Designing a minibinder against a DUF4258 domain-containing protein

Target, a DUF4258 domain-containing protein from Bacillota: MWLENGTDTAGLNHIITEHADDFLNKGITQEQIPDYVMNALENGKIVGYQGRGTGRPIYEFTYNGEIHKVAITVGNNGFIVGANPK

Starting binder, 92 residues: SIILEFMKLNLELWIALVNTPRRRKRAMLRRLKRIARRRVRRLIRRGGLREIRRLARNTARVVRREGGRMSPDELAFRKAMLEVLEEEVRRA

Predicted starting complex, target first:
Amino acid sequence: MWLENGTDTAGLNHIITEHADDFLNKGITQEQIPDYVMNALENGKIVGYQGRGTGRPIYEFTYNGEIHKVAITVGNNGFIVGANPK
Amino acid sequence: SIILEFMKLNLELWIALVNTPRRRKRAMLRRLKRIARRRVRRLIRRGGLREIRRLARNTARVVRREGGRMSPDELAFRKAMLEVLEEEVRRA
């Protein structure tokens, strides 16, 4: 389980306010984000990492018949710390 | 898993709060807590007490360490969810 240092612990607000447009550009509405992220975590495979240090895992998975990628950080407490579509 | 179900619940409830007009956020948060209580109780009945206890402990830590960096709405939401987790652990 990946634990981010304090600068990336914005969590829920960060996902919605910082990346909602990014998700929408990929056809994922705000209301779909929970299912999209959980699908990636449950059914996806890590294909890379983005960012500093060891990086944020990038998950590749099938969603609505298409291949999608999303970078997701899950904290040590099982809390989603951040997510951005690729 | 129990943790993934709670994470999905948190995202769903947070999005509902974000989409609620400011004048109604306090009332909505009370409603979201009622929903959360029912769902967390169900998770505990399914054998998730250990996982819920861990979530409560770790949520408390995040609120203490990172609360000053959260918006007022996010802090209120996380405190509300922490209260639910702690209440349901005590009840079990």

The site on the target combined helical surface, including Leu12, Ile16, Pro34, Asp35 and Met38, with a strand and loop running from Val74 to Ile80. The binder laid its first helix across this surface, with further contacts from its third and fourth helices. Every structure and outcome here was computed, and no binding was measured. Each round applied its swaps to the best design so far and was judged against it.

Round 1. Thr59 to Leu, Val62 to Ser and Arg69 to Glu, all in the binder's third helix, were strongly favored by the calculation. Thr59 and Val62 had only grazed target Asn77. Now Leu59 packed against target Asn77 and Phe79, and Ser62 hydrogen-bonded to Asn77, while Glu69 merely brushed target Thr9. Binder Asn10 also gained a hydrogen bond to the backbone of target Gly78. A closer fit around this loop probably helped, though no single swap could be credited. All three were carried forward.

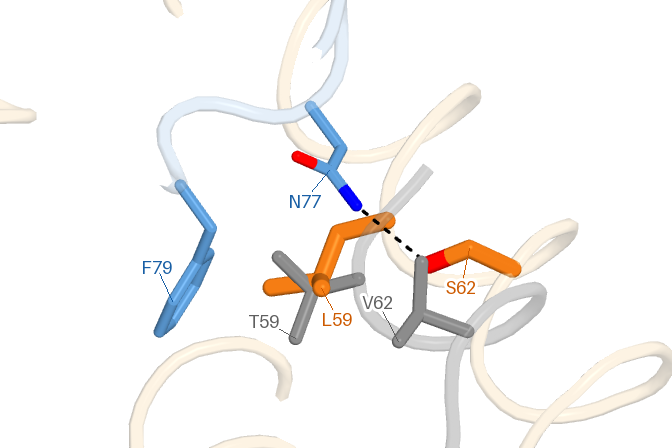
Thr59 to Leu and Val62 to Ser beside target Asn77 and Phe79, with old side chains gray, new ones orange and target residues blue. These views use one predicted model apiece and draw its polar contacts as dashes; the text counts only contacts that most of the models share.

Round 2. Leu4 to Val, Trp14 to Leu and Glu74 to Tyr were strongly disfavored, leaving no reliable binding pose. In the first helix, Leu4 had rested on target Met38, Leu41 and Glu42, and Trp14 on target Leu12, Asn13 and Ile16. Both Trp14 and the fourth helix's Glu74 had hydrogen-bonded to the backbone of target Leu12. Shrinking two hydrophobic side chains while removing the carboxylate may have cost too much support.

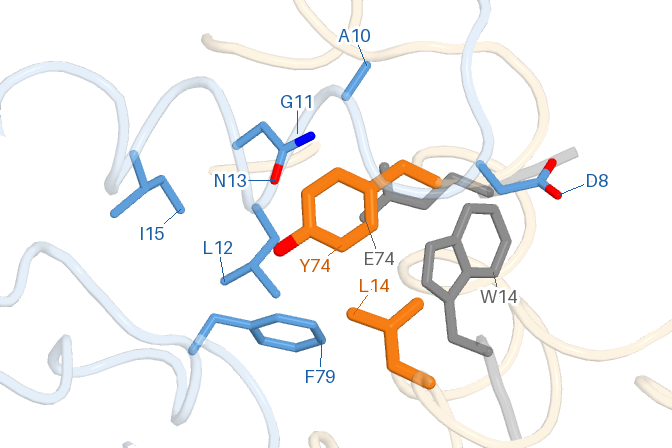
Glu74 to Tyr and Trp14 to Leu near target Gly11, Leu12 and Asn13.

Round 3. The calculation disfavored Leu4 to Phe, Lys8 to Arg and Glu12 to Ala in the first helix. Phe4 kept the leucine's partners and reached target Met1. Arg8 kept the salt bridge to target Asp35 and added one to Glu42. Ala12 removed a negative charge near Asp35 but nearly lost touch with target Pro34, and binder Trp14 left target Ile16. The lost packing may have outweighed the apparently better charge pairing.

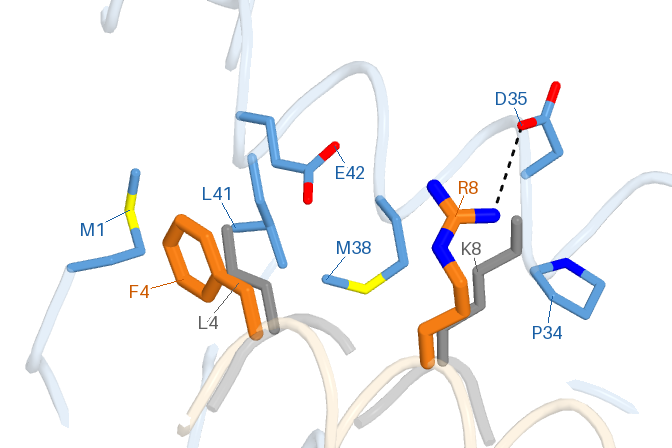
Leu4 to Phe and Lys8 to Arg with target Met1, Asp35, Met38 and Glu42.

Round 4. Leu59 to Asn, Ser62 to Glu and Arg78 to Leu were strongly disfavored. Asn59 hardly reached target Asn77 and Phe79, and Glu62 lacked the serine's hydrogen bond to Asn77. Leu78, in the fourth helix, lay against target Phe79 as the arginine had. Binder Glu74 also lost its bond to the target backbone. A looser hold on the loop was a likely cause.

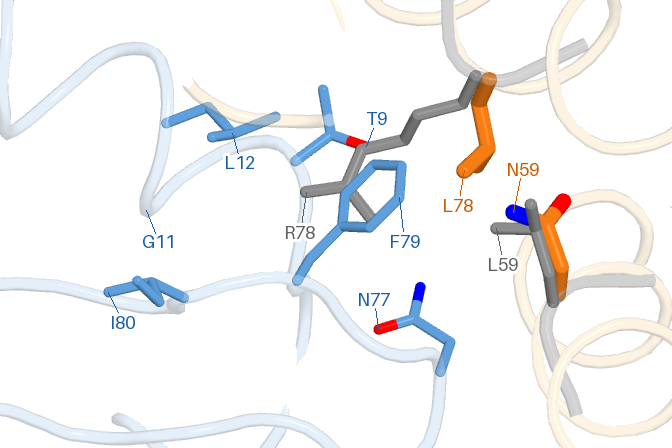
Arg78 to Leu and Leu59 to Asn around target Asn77 and Phe79.

Round 5. Glu12 to Tyr together with Glu74 to Val was strongly disfavored by the calculation. Tyr12 stayed on target Pro34 and replaced a possible repulsion from target Asp35 with a hydrogen bond, but binder Lys8 lost its salt bridge there. Val74, whose side chain cannot hydrogen-bond, only grazed target Asn13. Neither it nor binder Trp14 held the backbone of target Leu12, so both regions had lost polar links.

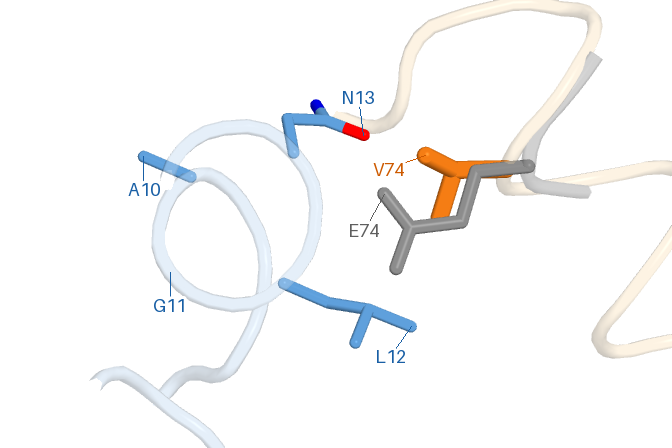
Glu74 to Val beside target Gly11, Leu12 and Asn13.

Round 6. Leu59 to Gln and Ser62 to Gln were disfavored. Both glutamines hydrogen-bonded to target Asn77, and Gln59 still lay on target Phe79, while binder Trp14 lost target Ile16. The contacts did not clearly explain the result, though long, flexible amides may have suited this loop less than a hydrophobic leucine and a compact serine.

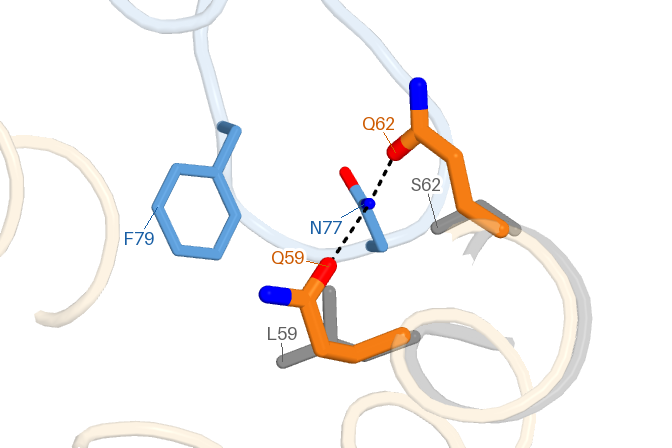
Leu59 to Gln and Ser62 to Gln facing target Asn77 and Phe79.

Round 7. The calculation strongly disfavored Lys8 to Leu with Glu12 to Phe. Leu8 packed on target Pro34 and Met38 but gave up the salt bridge to Asp35, and Phe12 scarcely met Pro34, where the glutamate had rested. Binder Leu4 also slipped off target Leu41 and Glu42. Hydrophobic side chains seemed a poor match for this charged edge.

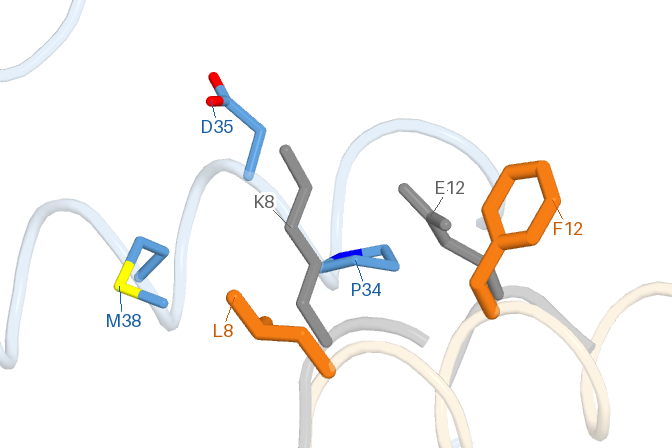
Lys8 to Leu and Glu12 to Phe near target Pro34, Asp35 and Met38.

Round 8. Ile15 to Thr, Leu55 to Gln and Arg78 to Gln were strongly disfavored, and no dependable pose emerged. Binder Ile15 had sat against target Ile16, Gln30 and Pro34, Leu55 in the third helix against target Asn77, and Arg78 against target Phe79. Making two hydrophobic contacts polar and shortening the arginine plausibly weakened the packing throughout.

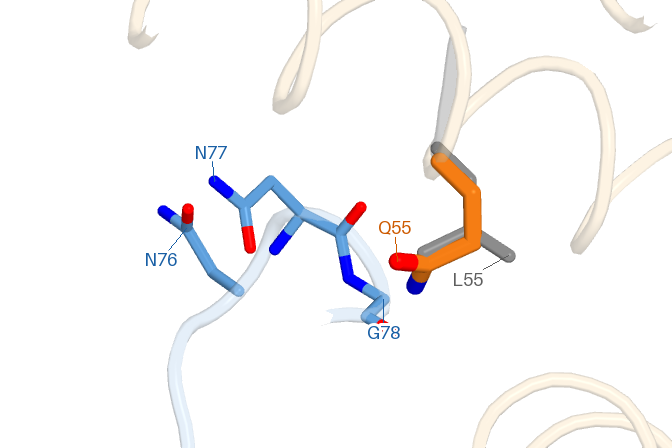
Leu55 to Gln by target Asn76, Asn77 and Gly78, with the variant laid onto the earlier design's pose.

Round 9. Asn10 to Ile and Leu55 to Ala were also strongly disfavored, with the binder's placement left uncertain. Asn10, in the first helix, had hydrogen-bonded to the backbone of target Gly78 and touched Phe79. An isoleucine side chain cannot make that bond, and alanine offers target Asn77 far less surface than leucine. Either loss could have mattered.

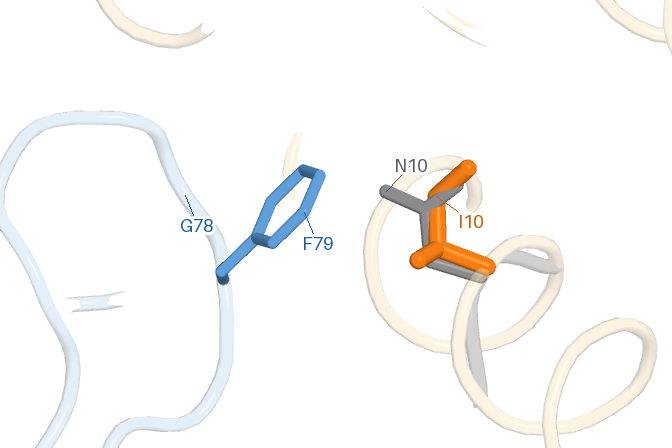
Asn10 to Ile next to target Gly78 and Phe79.

Round 10. Met7 to Tyr in the first helix and Met81 to Phe in the fourth were favored by the calculation. Tyr7 kept the methionine's contacts with target Met38, Val74 and Gly78, extended to Phe79 and Ile80, and hydrogen-bonded to the backbone of Gly75. A ring tipped with a hydroxyl seemed well suited to a hydrophobic patch bordered by free backbone. Phe81 packed on target Phe79, as Met81 had. Binder Ile3 also reached target Asn76, and binder Leu11 reached target Ile15. This pair was kept, giving a new best design so far.

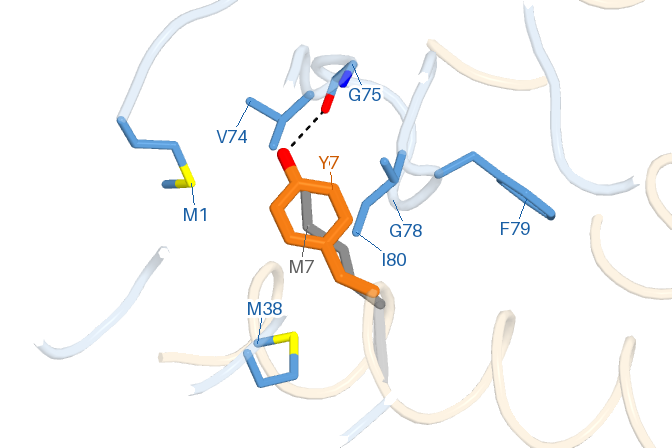
Met7 to Tyr among target Met38, Val74, Gly75, Phe79 and Ile80.

Round 11. Asn19 to Asp with Glu66 to Arg was strongly disfavored. Asp19 preserved the asparagine's hydrogen bond to target Gln30, and neither residue at 66, in the third helix, made steady contact. Yet the binder shifted, and its Ile3, Leu11 and Trp14 lost some packing. The swapped residues' own contacts did not account for this.

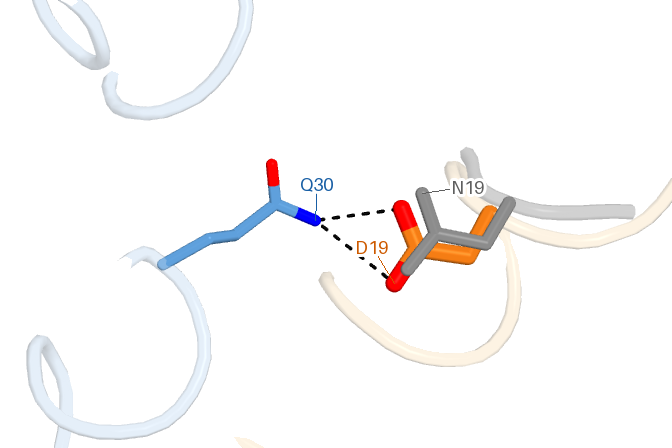
Asn19 to Asp beside target Gln30.

Round 12. Tyr7 to Phe, Leu59 to Val and Glu69 to Tyr were strongly disfavored by the calculation. Phe7 retained most of the ring's packing but lost target Met38 and, lacking a hydroxyl, the bond to Gly75. The shorter Val59 kept target Phe79 but no longer reached Asn77. Tyr69 made a new contact with target Trp2, which apparently did not offset the losses around the loop.

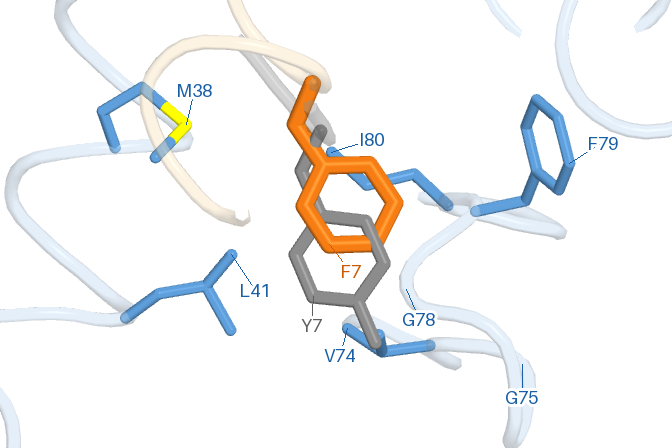
Tyr7 to Phe with target Met38, Val74, Gly75 and Phe79.

Round 13. The calculation strongly disfavored Lys8 to Leu, Leu55 to Ala and Asn58 to Gln, and found no trustworthy pose. The first two removed the charge paired with target Asp35 and the bulk against target Asn77. Asn58, in the third helix, had hydrogen-bonded to the backbone of target Asn76, and glutamine's extra carbon may have put its amide out of register.

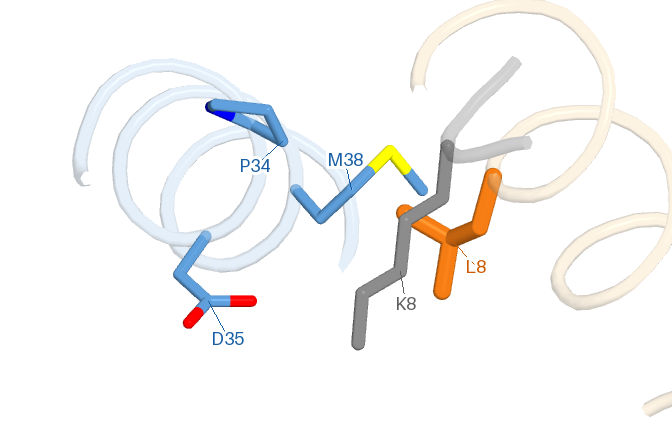
Lys8 to Leu near target Pro34, Asp35 and Met38, with the variant superimposed on the earlier design's pose.

Round 14. Lys8 to Ala and Arg78 to Gly were strongly disfavored. Ala8 still touched target Met38 but could not pair with Asp35. Binder Gly78 offered target Phe79 almost none of the arginine's packing, and glycine also tends to destabilize helices. As in round 7, losing the lysine's charge accompanied a large setback, although again alongside another swap.

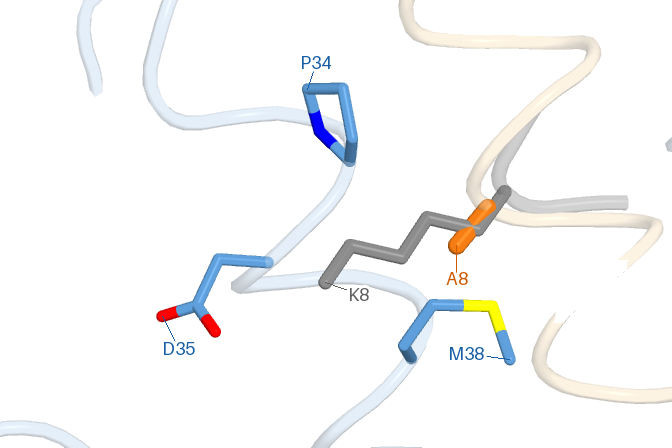
Lys8 to Ala facing target Pro34, Asp35 and Met38.

Round 15. Glu66 to Ala, Met70 to Leu and Glu74 to Ile were strongly disfavored. Position 66 stayed clear of the target, while Leu70, in a binder loop, newly packed on target Thr9. Ile74 touched target Ala10 but gave up the glutamate's hydrogen bonds to the backbone of target Leu12 and Asn13. The added hydrophobic contact was probably a poor substitute for those bonds.

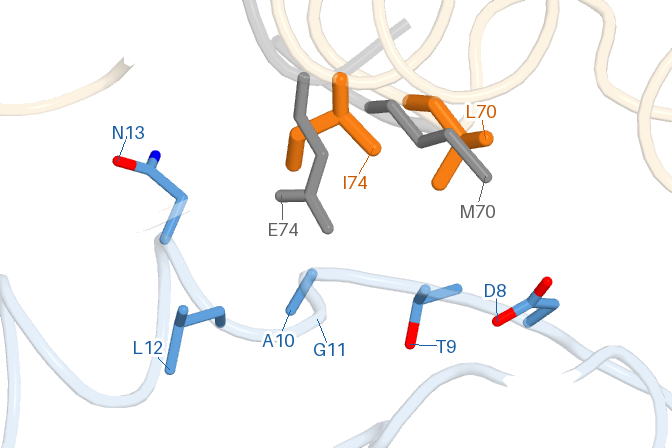
Glu74 to Ile and Met70 to Leu along target Thr9, Ala10, Leu12 and Asn13.

Round 16. Leu4 to Phe, Ile15 to Val and Glu74 to Lys were strongly disfavored by the calculation, which could not place the binder with confidence. The swaps enlarged the side chain on target Met38, trimmed the one against target Ile16 and Pro34, and reversed the charge at 74. If the glutamate had been accepting hydrogen bonds from the target backbone, lysine could not have done the same.

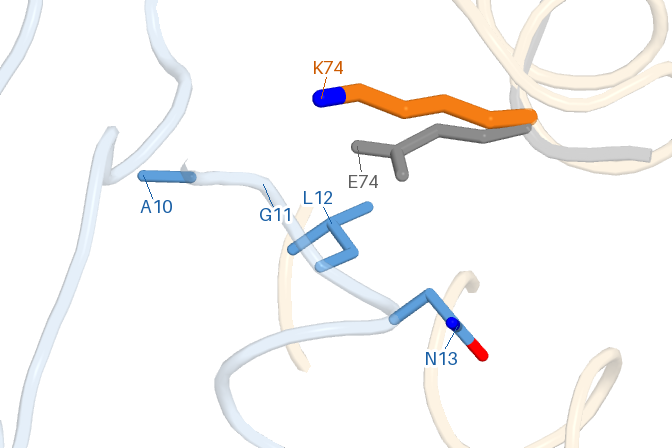
Glu74 to Lys near target Leu12 and Asn13, with the variant overlaid on the earlier design's pose.

Round 17. Tyr7 to Met, Glu66 to Gln and Phe81 to Met were disfavored. Met7 touched only target Val74 and Gly78, without the tyrosine's wider packing or its bond to Gly75. Met81 still met target Phe79, and Gln66 had no steady partner. This near reversal of round 10 supported the aromatic pair, with the contacts pointing mainly to Tyr7.

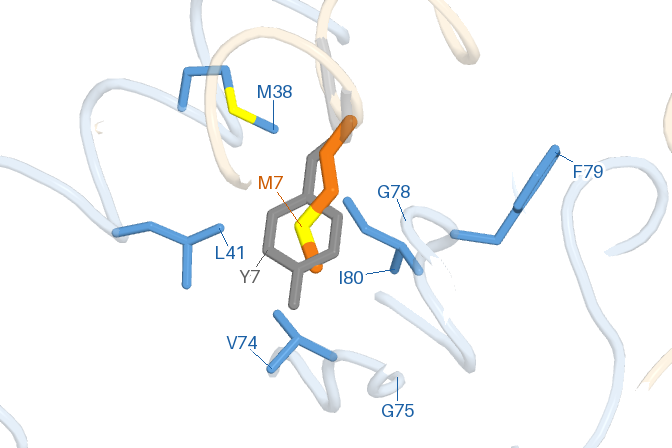
Tyr7 to Met among target Met38, Val74, Gly75 and Gly78.

The overall best was the design from round 10, carrying Tyr7, Leu59, Ser62, Glu69 and Phe81. The calculation strongly favored it over the start and modelled its interface with confidence.

Final binder: SIILEFYKLNLELWIALVNTPRRRKRAMLRRLKRIARRRVRRLIRRGGLREIRRLARNLARSVRREGGEMSPDELAFRKAFLEVLEEEVRRA

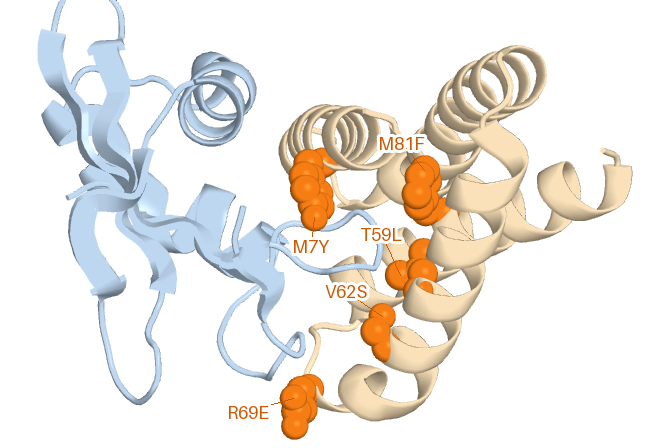
The whole final complex, with the target pale blue, the binder pale orange and side chains that differ from the start as orange spheres.

Because swaps always came in groups, what this target wants at each position remains an inference. The predictions favor a binder that surrounds the target's Gly75 to Ile80 loop with both packing and hydrogen bonds. On the binder, that means tyrosine at 7, leucines at 55 and 59, a small hydroxyl at 62, asparagines at 10 and 58 to meet the backbone, and Arg78 and Phe81 against target Phe79. Along the target's helices, they favor the binder's hydrophobic Leu4, Leu11, Trp14 and Ile15, a positive charge at 8 for target Asp35, and glutamate at 74 for the backbone of target Leu12 and Asn13.

The predictions weigh against shrinking the binder's packing residues, making them polar, or trading its salt bridge and backbone hydrogen bonds for hydrophobic bulk. No variant that replaced binder Glu12 was favored, despite its nearness to target Asp35, and an added contact was no guarantee of better predicted binding.